# A nanobody against a Bacteroidota ABC transporter protein, mutation by mutation

A lone aspartate sat among phenylalanines, prolines and leucines at the site we'll look at. It belonged to our target, a putative ABC transporter ATP-binding protein from Bacteroidota.

Here is the target: MLLKIHNATLGYPQKEVLKNVSLELHTDKTTCILGKNGAGKTTLFKSVLGILPLLKGTISLDGKNIGEWNRRQFARAVAYVPQARSLPFPFTVFDVVLFGRTAHLSVFSSPRKKDRMIAEECLEKLQITYLKDRVFTQLSGGEQQMVIVARALAQQPSFLIMDEPTSSLDFGNQLKIINQVNKLKNDSLGILMATHSPDHAFMCEADVAVIHNGMIWKQGDSKEVITEEVLKDIYDVNVKICTASAESSRKICLPVLD

And here is the starting nanobody: QLQLVESGGGLVQAGGSLRLSCTASGVALVMGWFRQGPGKEREFVASIIVMTGSLYYVDSVKGRFTISRDNAKNTLYLQMNSLKSEDTAVYYCAAATNLLILRYDHWGKGTRVTVSS

The predicted pose of the binder on its target:
Amino acid sequence: MLLKIHNATLGYPQKEVLKNVSLELHTDKTTCILGKNGAGKTTLFKSVLGILPLLKGTISLDGKNIGEWNRRQFARAVAYVPQARSLPFPFTVFDVVLFGRTAHLSVFSSPRKKDRMIAEECLEKLQITYLKDRVFTQLSGGEQQMVIVARALAQQPSFLIMDEPTSSLDFGNQLKIINQVNKLKNDSLGILMATHSPDHAFMCEADVAVIHNGMIWKQGDSKEVITEEVLKDIYDVNVKICTASAESSRKICLPVLD
Amino acid sequence: QLQLVESGGGLVQAGGSLRLSCTASGVALVMGWFRQGPGKEREFVASIIVMTGSLYYVDSVKGRFTISRDNAKNTLYLQMNSLKSEDTAVYYCAAATNLLILRYDHWGKGTRVTVSS
């Protein structure tokens, strides 16, 4: 599947946030969004999700404008993993994951055996079945994030939008999320991920779009877009970009400490 | 836009009972009750997952409060028994309608409950 943003202006009638946005998402690729906080990443995600109407331009899924899609069919196709913040629901993990099936249920219907089986399979896929009966709000941040990914997978989407899924996680939990992104990419899932970490974009071998000064400033392969000069311009930091090992083309960012 | 209208608040003596109602103009995924006491932050009281009927309570109200929902009337209830002075608060009905954002995205204006000693 192809999700295409074409010459879009994003934001609100009194406040344009992003202008002239063009971006293509494919079900066989990961695309990372880099940019400072407040640069417009969340506005982009709300627009792609169909929550925030465009000011100008179009968003289409397989050539059909998202405004013309049946709302439930579109809700099945695109899943969202929000930034890791507190979730006000003291529900069991299984109930949280089961919410991913809502787009597949009619109004007033209860989950069927199939829906419960899919929720269980998503827990198994992410190796978190041991959390099934625990209260979500009592989990660590890393565990909570995996459960939210499982909920998104239970929707059975074609595109997964992830808003800084590694933020506020320790190193080990960040790597667990990145590993899952890479595994999911191999299942023909299209992934759009906001991140502050150039290293996470390299680890995903992602296409990258850089949001800077109210626009997509640069885009392309992560190894070509993420340069020492680009990172200086968007984050005001000095880094060295190196190869991870002698036998790898994967790049890493080393901070230049003063 | 989903609208939530609470009723049933009032003045009651400690040990007494009140039943709060919240009528919704549309369909929600989760409905619940929050409260805000004098000088305190808004806190969770109870919730129901509409599709499963699963019920959740904060520990301080377990055994005293019962949340329920009438699907035909699209009305959420909070039966409050054995009321204590610390239950004095404005009680808000809340709903979550959008799994993509996954937060309580609709709130009522609140109904005041005062428990006198």

Every structure and outcome you'll meet was predicted by computer, and none was measured. Numbering is sequential along each chain, with no antibody scheme. The mutations were all in the binder, and the partners they touched were in the target.

## p.Leu100Val

Let's begin with binder Leu100, which rested against target Leu49, Ile51 and Tyr80. Placed in the starting design, p.Leu100Val left predicted binding about where it was, so leucine stayed. Valine reached only Tyr80, which suggested that the other contacts added little.

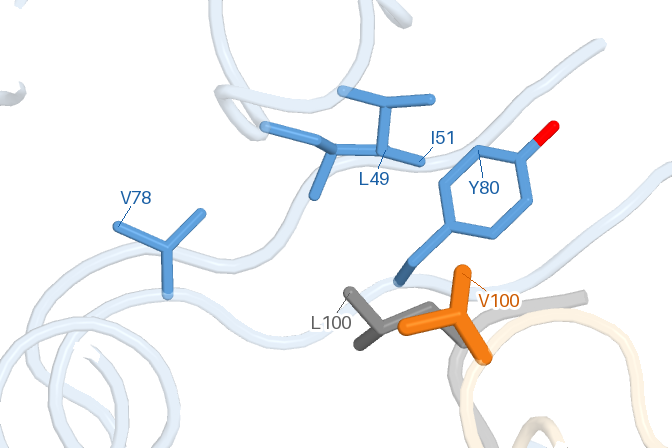
Binder p.Leu100Val, with the old side chain gray, the new one orange, and target Leu49, Ile51, Val78 and Tyr80 blue. Throughout, dashed lines are the polar contacts of just the one model drawn; the text counts only contacts that most of the models share.

## p.Ile101Tyr

Next door, binder Ile101 just grazed target Tyr80. The p.Ile101Tyr design was predicted to bind more strongly, and became the running best. Tyrosine lay against both Tyr80 and Pro82, plausibly because its broad ring suited theirs. Elsewhere, binder Met51 gained target Thr102, while binder Leu100 left Leu49 and gained a backbone hydrogen bond to Arg151.

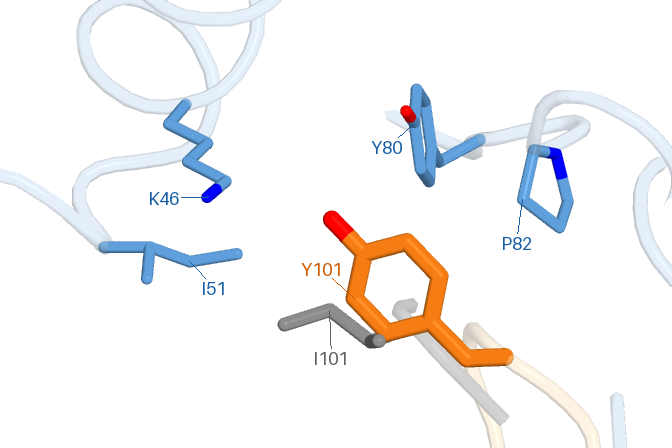
Binder p.Ile101Tyr with target Lys46, Ile51, Tyr80 and Pro82.

## p.Met51Asp and p.Tyr56Trp

Binder Met51 nestled among target Leu98, Phe99, Thr102 and Pro111, with a backbone hydrogen bond to Ser110. Binder Tyr56 covered Pro90 and Phe91 and hydrogen-bonded to the Thr92 backbone and to Asp95, our lone aspartate.

Together, p.Met51Asp and p.Tyr56Trp greatly weakened predicted affinity. The binder could not be placed with confidence, so I can offer no new contacts. Burying a charge and removing tyrosine's hydroxyl were both plausible costs.

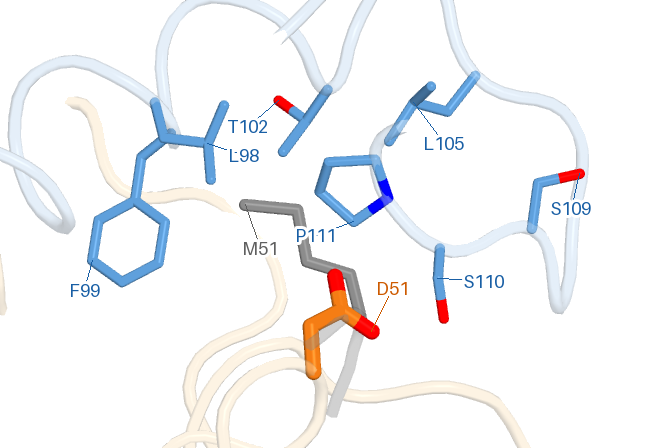
Binder p.Met51Asp with target residues including Leu98, Phe99, Thr102 and Pro111.

## p.Ser47Phe and p.Ile49Leu

Binder Ser47 brushed target Phe91, while binder Ile49 pressed against Phe91, Asp95 and Phe99. The prediction placed p.Ser47Phe with p.Ile49Leu far below the running best. Yet both positions kept their partners, and binder Met51 even added target Leu105. The contacts did not explain the loss, and neither mutation was tried alone.

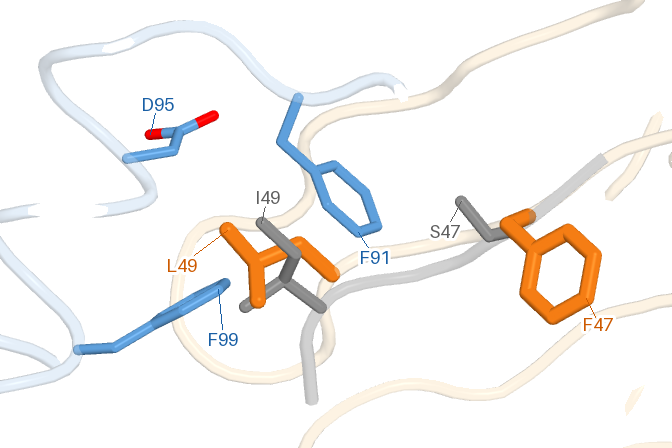
Binder p.Ser47Phe and p.Ile49Leu with target Phe91, Asp95 and Phe99.

## p.Tyr56Val and p.Leu102Ile

Recall that binder Tyr56 bonded to target Thr92 and Asp95; binder Leu102 touched Phe89, Phe136, Ile148 and Arg151. Given p.Tyr56Val and p.Leu102Ile, predicted binding dropped.

Valine kept Pro90 and Phe91 but neither hydrogen bond, and isoleucine traded Phe136 and Ile148 for Leu87 and Phe99. Binder Ser54 also let go of Asp95, and binder Leu99 of Phe99 and Arg151. The missing hydrogen bonds may have mattered, though either mutation could have been responsible.

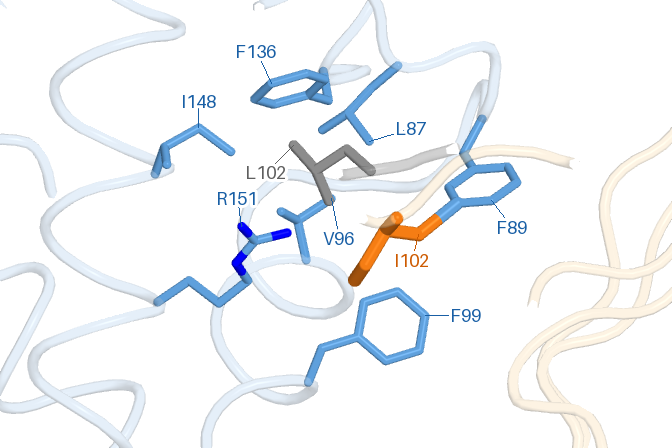
Binder p.Leu102Ile with target residues including Leu87, Phe89, Phe99 and Arg151.

## p.Thr52Glu

Binder Thr52 leaned on target Pro111. Next to the running best, the p.Thr52Glu design was predicted to bind far worse. Glutamate touched Leu98 and formed a salt bridge with Arg116, but it also approached Asp95, and binder Leu102 lost Arg151. Repulsion between the two acids probably outweighed the bridge.

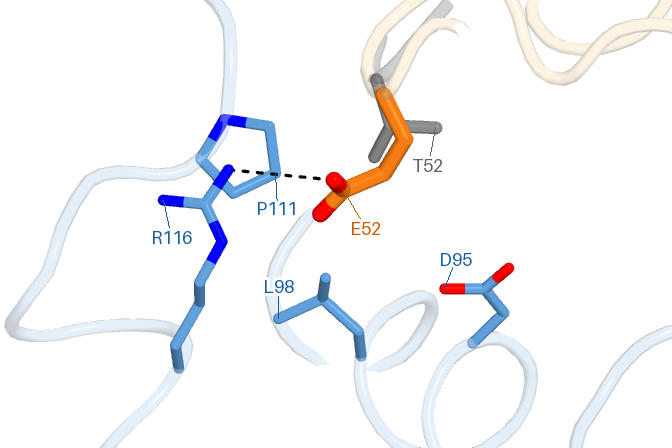
Binder p.Thr52Glu with target Asp95, Leu98, Pro111 and Arg116.

## p.Tyr56His

Now take binder Tyr56 alone, with its ring on target Pro90 and Phe91 and its bonds to Thr92 and Asp95. In the running best, p.Tyr56His shifted computed binding unfavorably. Histidine kept only Pro90. Like valine, it apparently lacked the reach to cover the hydrophobic surface and make those bonds as well.

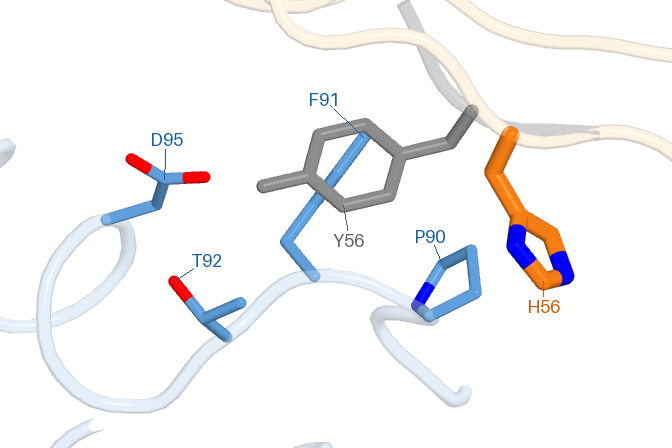
Binder p.Tyr56His with target Pro90, Phe91, Thr92 and Asp95.

## p.Leu100Asp and p.Leu102His

Binder Leu100 touched target Tyr80 and bonded through its backbone to Arg151, while binder Leu102 sat among Phe89, Phe136, Ile148 and Arg151. With p.Leu100Asp and p.Leu102His, the design was predicted to bind much less strongly than the running best.

Aspartate kept Tyr80 and formed a salt bridge with Arg151. Histidine moved to Arg85 and Leu87, bonding to the Arg85 backbone. Binder Met51 gained Leu105, but it and binder Leu99 lost their backbone bonds, and binder Tyr101 lost Tyr80. Vacating a largely hydrophobic pocket was one likely cost, though the two mutations' effects could not be separated.

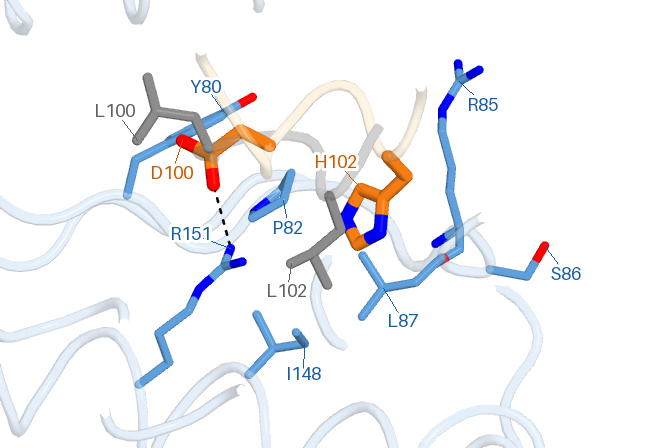
Binder p.Leu100Asp and p.Leu102His with target residues including Tyr80, Arg85, Leu87 and Arg151.

## p.Leu99Gly

Binder Leu99 contacted target Phe99 and made a backbone hydrogen bond to Arg151. Removing its side chain with p.Leu99Gly left predicted affinity essentially as it was, and leucine was retained. Glycine merely skimmed Arg151, so those contacts seemed dispensable here.

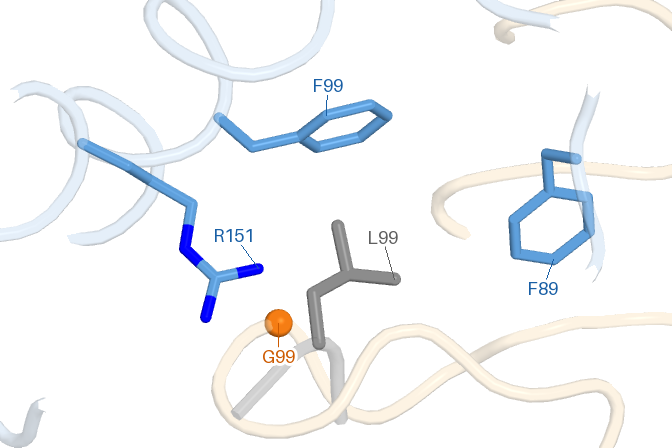
Binder p.Leu99Gly with target Phe89, Phe99 and Arg151.

## p.Arg103Tyr

Binder Arg103 hardly met target Phe89. The calculation put p.Arg103Tyr below the running best. Tyrosine made only glancing contact with Arg85, and swapping one faint contact for another did not explain the decline.

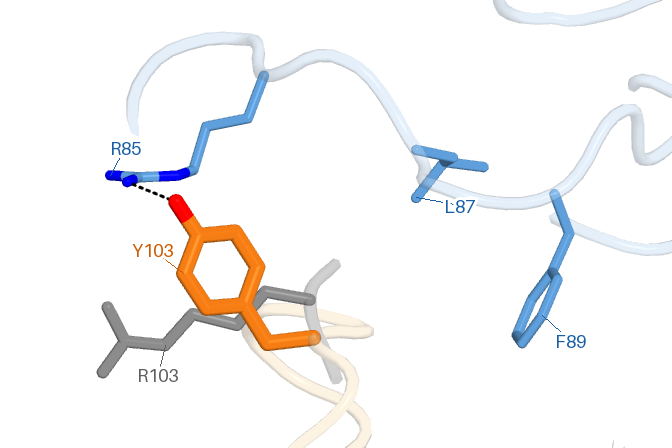
Binder p.Arg103Tyr with target Arg85, Leu87 and Phe89.

## p.Tyr101Asn

Back to binder Tyr101, which lay on target Tyr80 and Pro82. With p.Tyr101Asn, modelled binding fell. Asparagine lost both partners and scarcely reached Leu87. Taken with the original isoleucine, this suggested that the ring's broad surface was what counted.

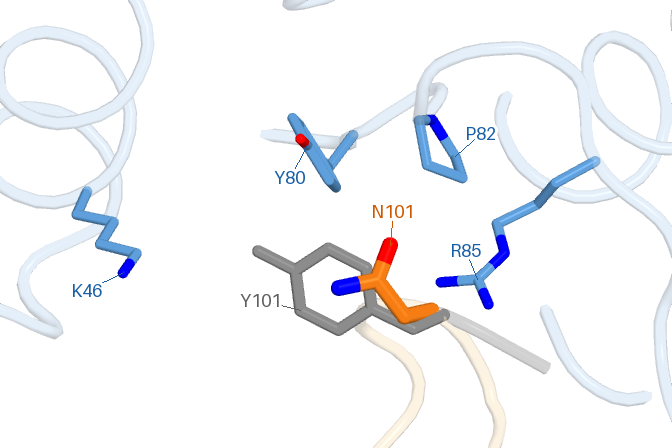
Binder p.Tyr101Asn with target Lys46, Tyr80, Pro82 and Arg85.

## p.Ser54Asp

Binder Ser54 hydrogen-bonded to target Asp95. Compared with the running best, the p.Ser54Asp design was expected to bind worse. A hydrogen-bond donor had become a negative charge beside Asp95, so repulsion was the likely cause, as at position 52.

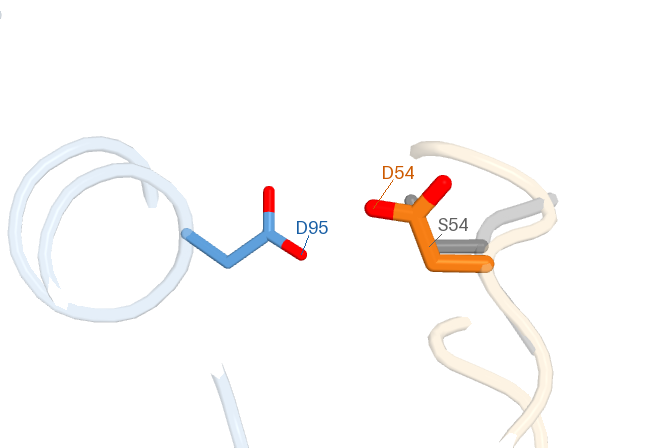
Binder p.Ser54Asp with target Asp95.

## p.Leu29Trp

Binder Leu29 had no lasting contact with the target. Introducing p.Leu29Trp shifted predicted binding favorably, and this design, still carrying Tyr101, became the running best. Tryptophan reached target Thr102 and Val107, its large ring presumably spanning a gap that leucine could not.

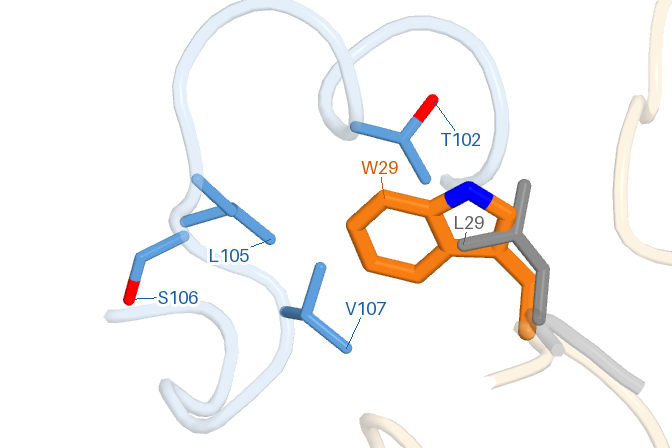
Binder p.Leu29Trp with target Thr102, Leu105, Ser106 and Val107.

## p.Thr52Glu alongside Trp29

In this new background, binder Thr52 still rested on target Pro111. The p.Thr52Glu design was predicted to bind far less strongly than the running best. Glutamate again bridged to Arg116 while crowding Asp95. Binder Met51 lost Leu98, and binder Ser54 and Tyr56 lost their bonds to Asp95 and Thr92, respectively. The same repulsion seemed to unsettle the neighbors.

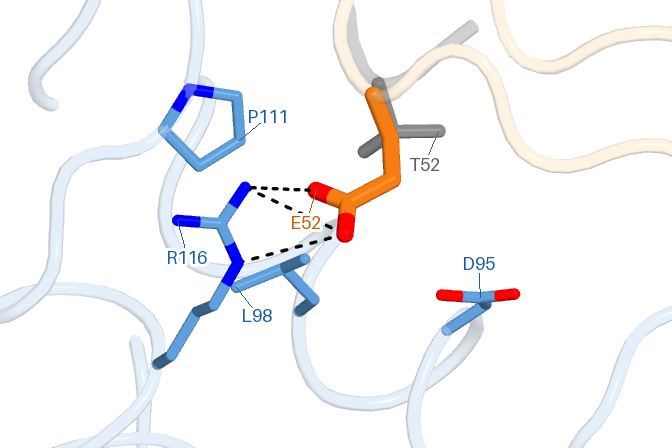
Binder p.Thr52Glu beside target Asp95, Leu98, Pro111 and Arg116.

## p.Ser54Lys

What about a positive charge where binder Ser54 bonded to target Asp95? Here p.Ser54Lys left predicted affinity about the same and was not carried forward. Lysine lay against Asp95 in a salt bridge, but binder Tyr56 lost its Thr92 bond and binder Leu102 lost Ile148. The gains and losses may have cancelled.

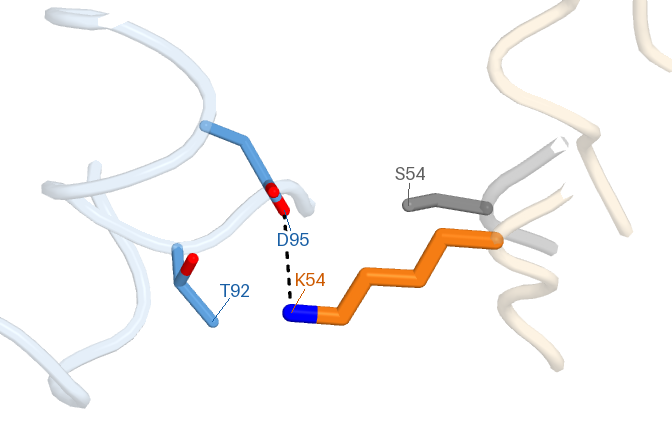
Binder p.Ser54Lys with target Thr92 and Asp95.

## p.Leu102Phe

By now, binder Leu102 touched target Phe89, Phe99, Phe136, Ile148 and Arg151. The prediction ranked p.Leu102Phe below the running best. Phenylalanine met Leu87, Phe89 and Phe99 but lost the rest, and binder Ser47 slipped off Phe91. Isoleucine and histidine had also lost Phe136 and Ile148, so the pocket probably selected for shape as well as hydrophobicity.

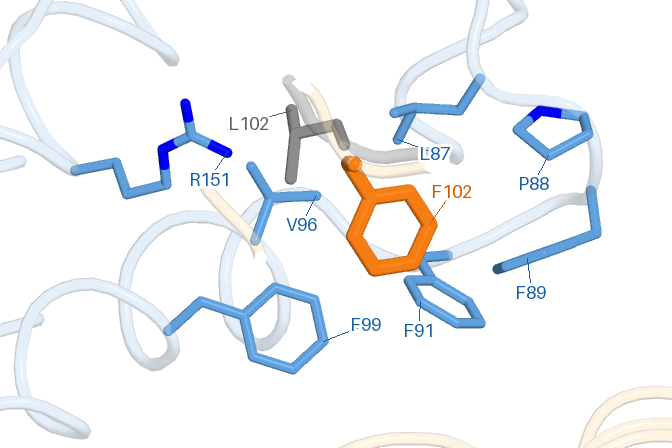
Binder p.Leu102Phe with target residues including Leu87, Phe89, Phe99 and Arg151.

## p.Ser54His and p.Arg103Glu

Binder Ser54 held its bond to target Asp95, and binder Arg103 only brushed Phe89. Given p.Ser54His and p.Arg103Glu, predicted binding rose, and both entered the running best.

Histidine kept the Asp95 hydrogen bond and also pressed against that residue. Glutamate formed a salt bridge with target Arg85, and binder Tyr104 gained Pro88. Either a snugger donor or a better-matched charge could have helped; neither mutation was tested alone.

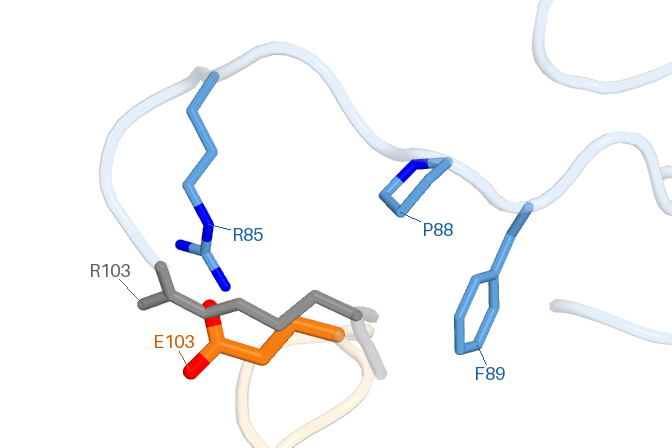
Binder p.Arg103Glu with target Arg85, Pro88 and Phe89.

## p.Leu29Trp, p.Ser54His, p.Ile101Tyr and p.Arg103Glu together

The best design overall carried these four mutations. It was predicted to bind far better than the start, with a confidently modelled interface.

Here is its sequence: QLQLVESGGGLVQAGGSLRLSCTASGVAWVMGWFRQGPGKEREFVASIIVMTGHLYYVDSVKGRFTISRDNAKNTLYLQMNSLKSEDTAVYYCAAATNLLYLEYDHWGKGTRVTVSS

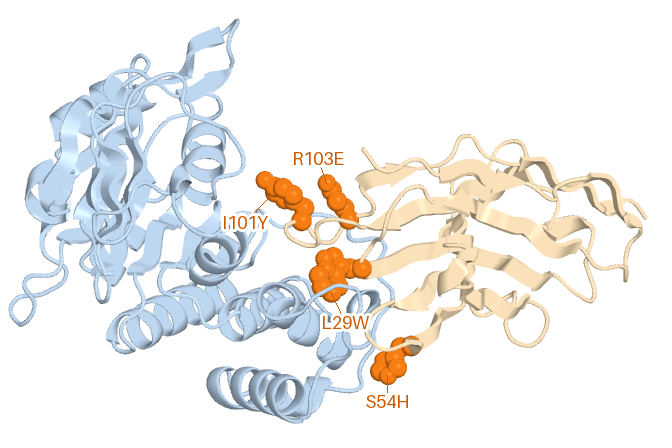
The whole final complex, with the target pale blue, the binder pale orange, and side chains that differ from the start as orange spheres.

## What this target wanted

So what should you take home? The predictions favored a hydrophobic core, with binder Ile49, Met51 and Leu102 against the surface around target Phe89, Phe91 and Phe99, and binder Tyr56 supplying both a ring and hydrogen bonds. They favored large aromatics at binder positions 29 and 101, a hydrogen-bond donor at 54 facing target Asp95 and, at least alongside His54, an acid at 103 facing target Arg85. Binder positions 99 and 100 tolerated smaller side chains.

They disfavored shrinking binder Tyr56 or Tyr101, replacing Leu102 and putting tyrosine at 103. The paired changes at 47 and 49, 51 and 56, and 100 and 102 fared especially badly. And they consistently disfavored acids at binder 52 or 54, next to that lone aspartate, even when a salt bridge came with the change.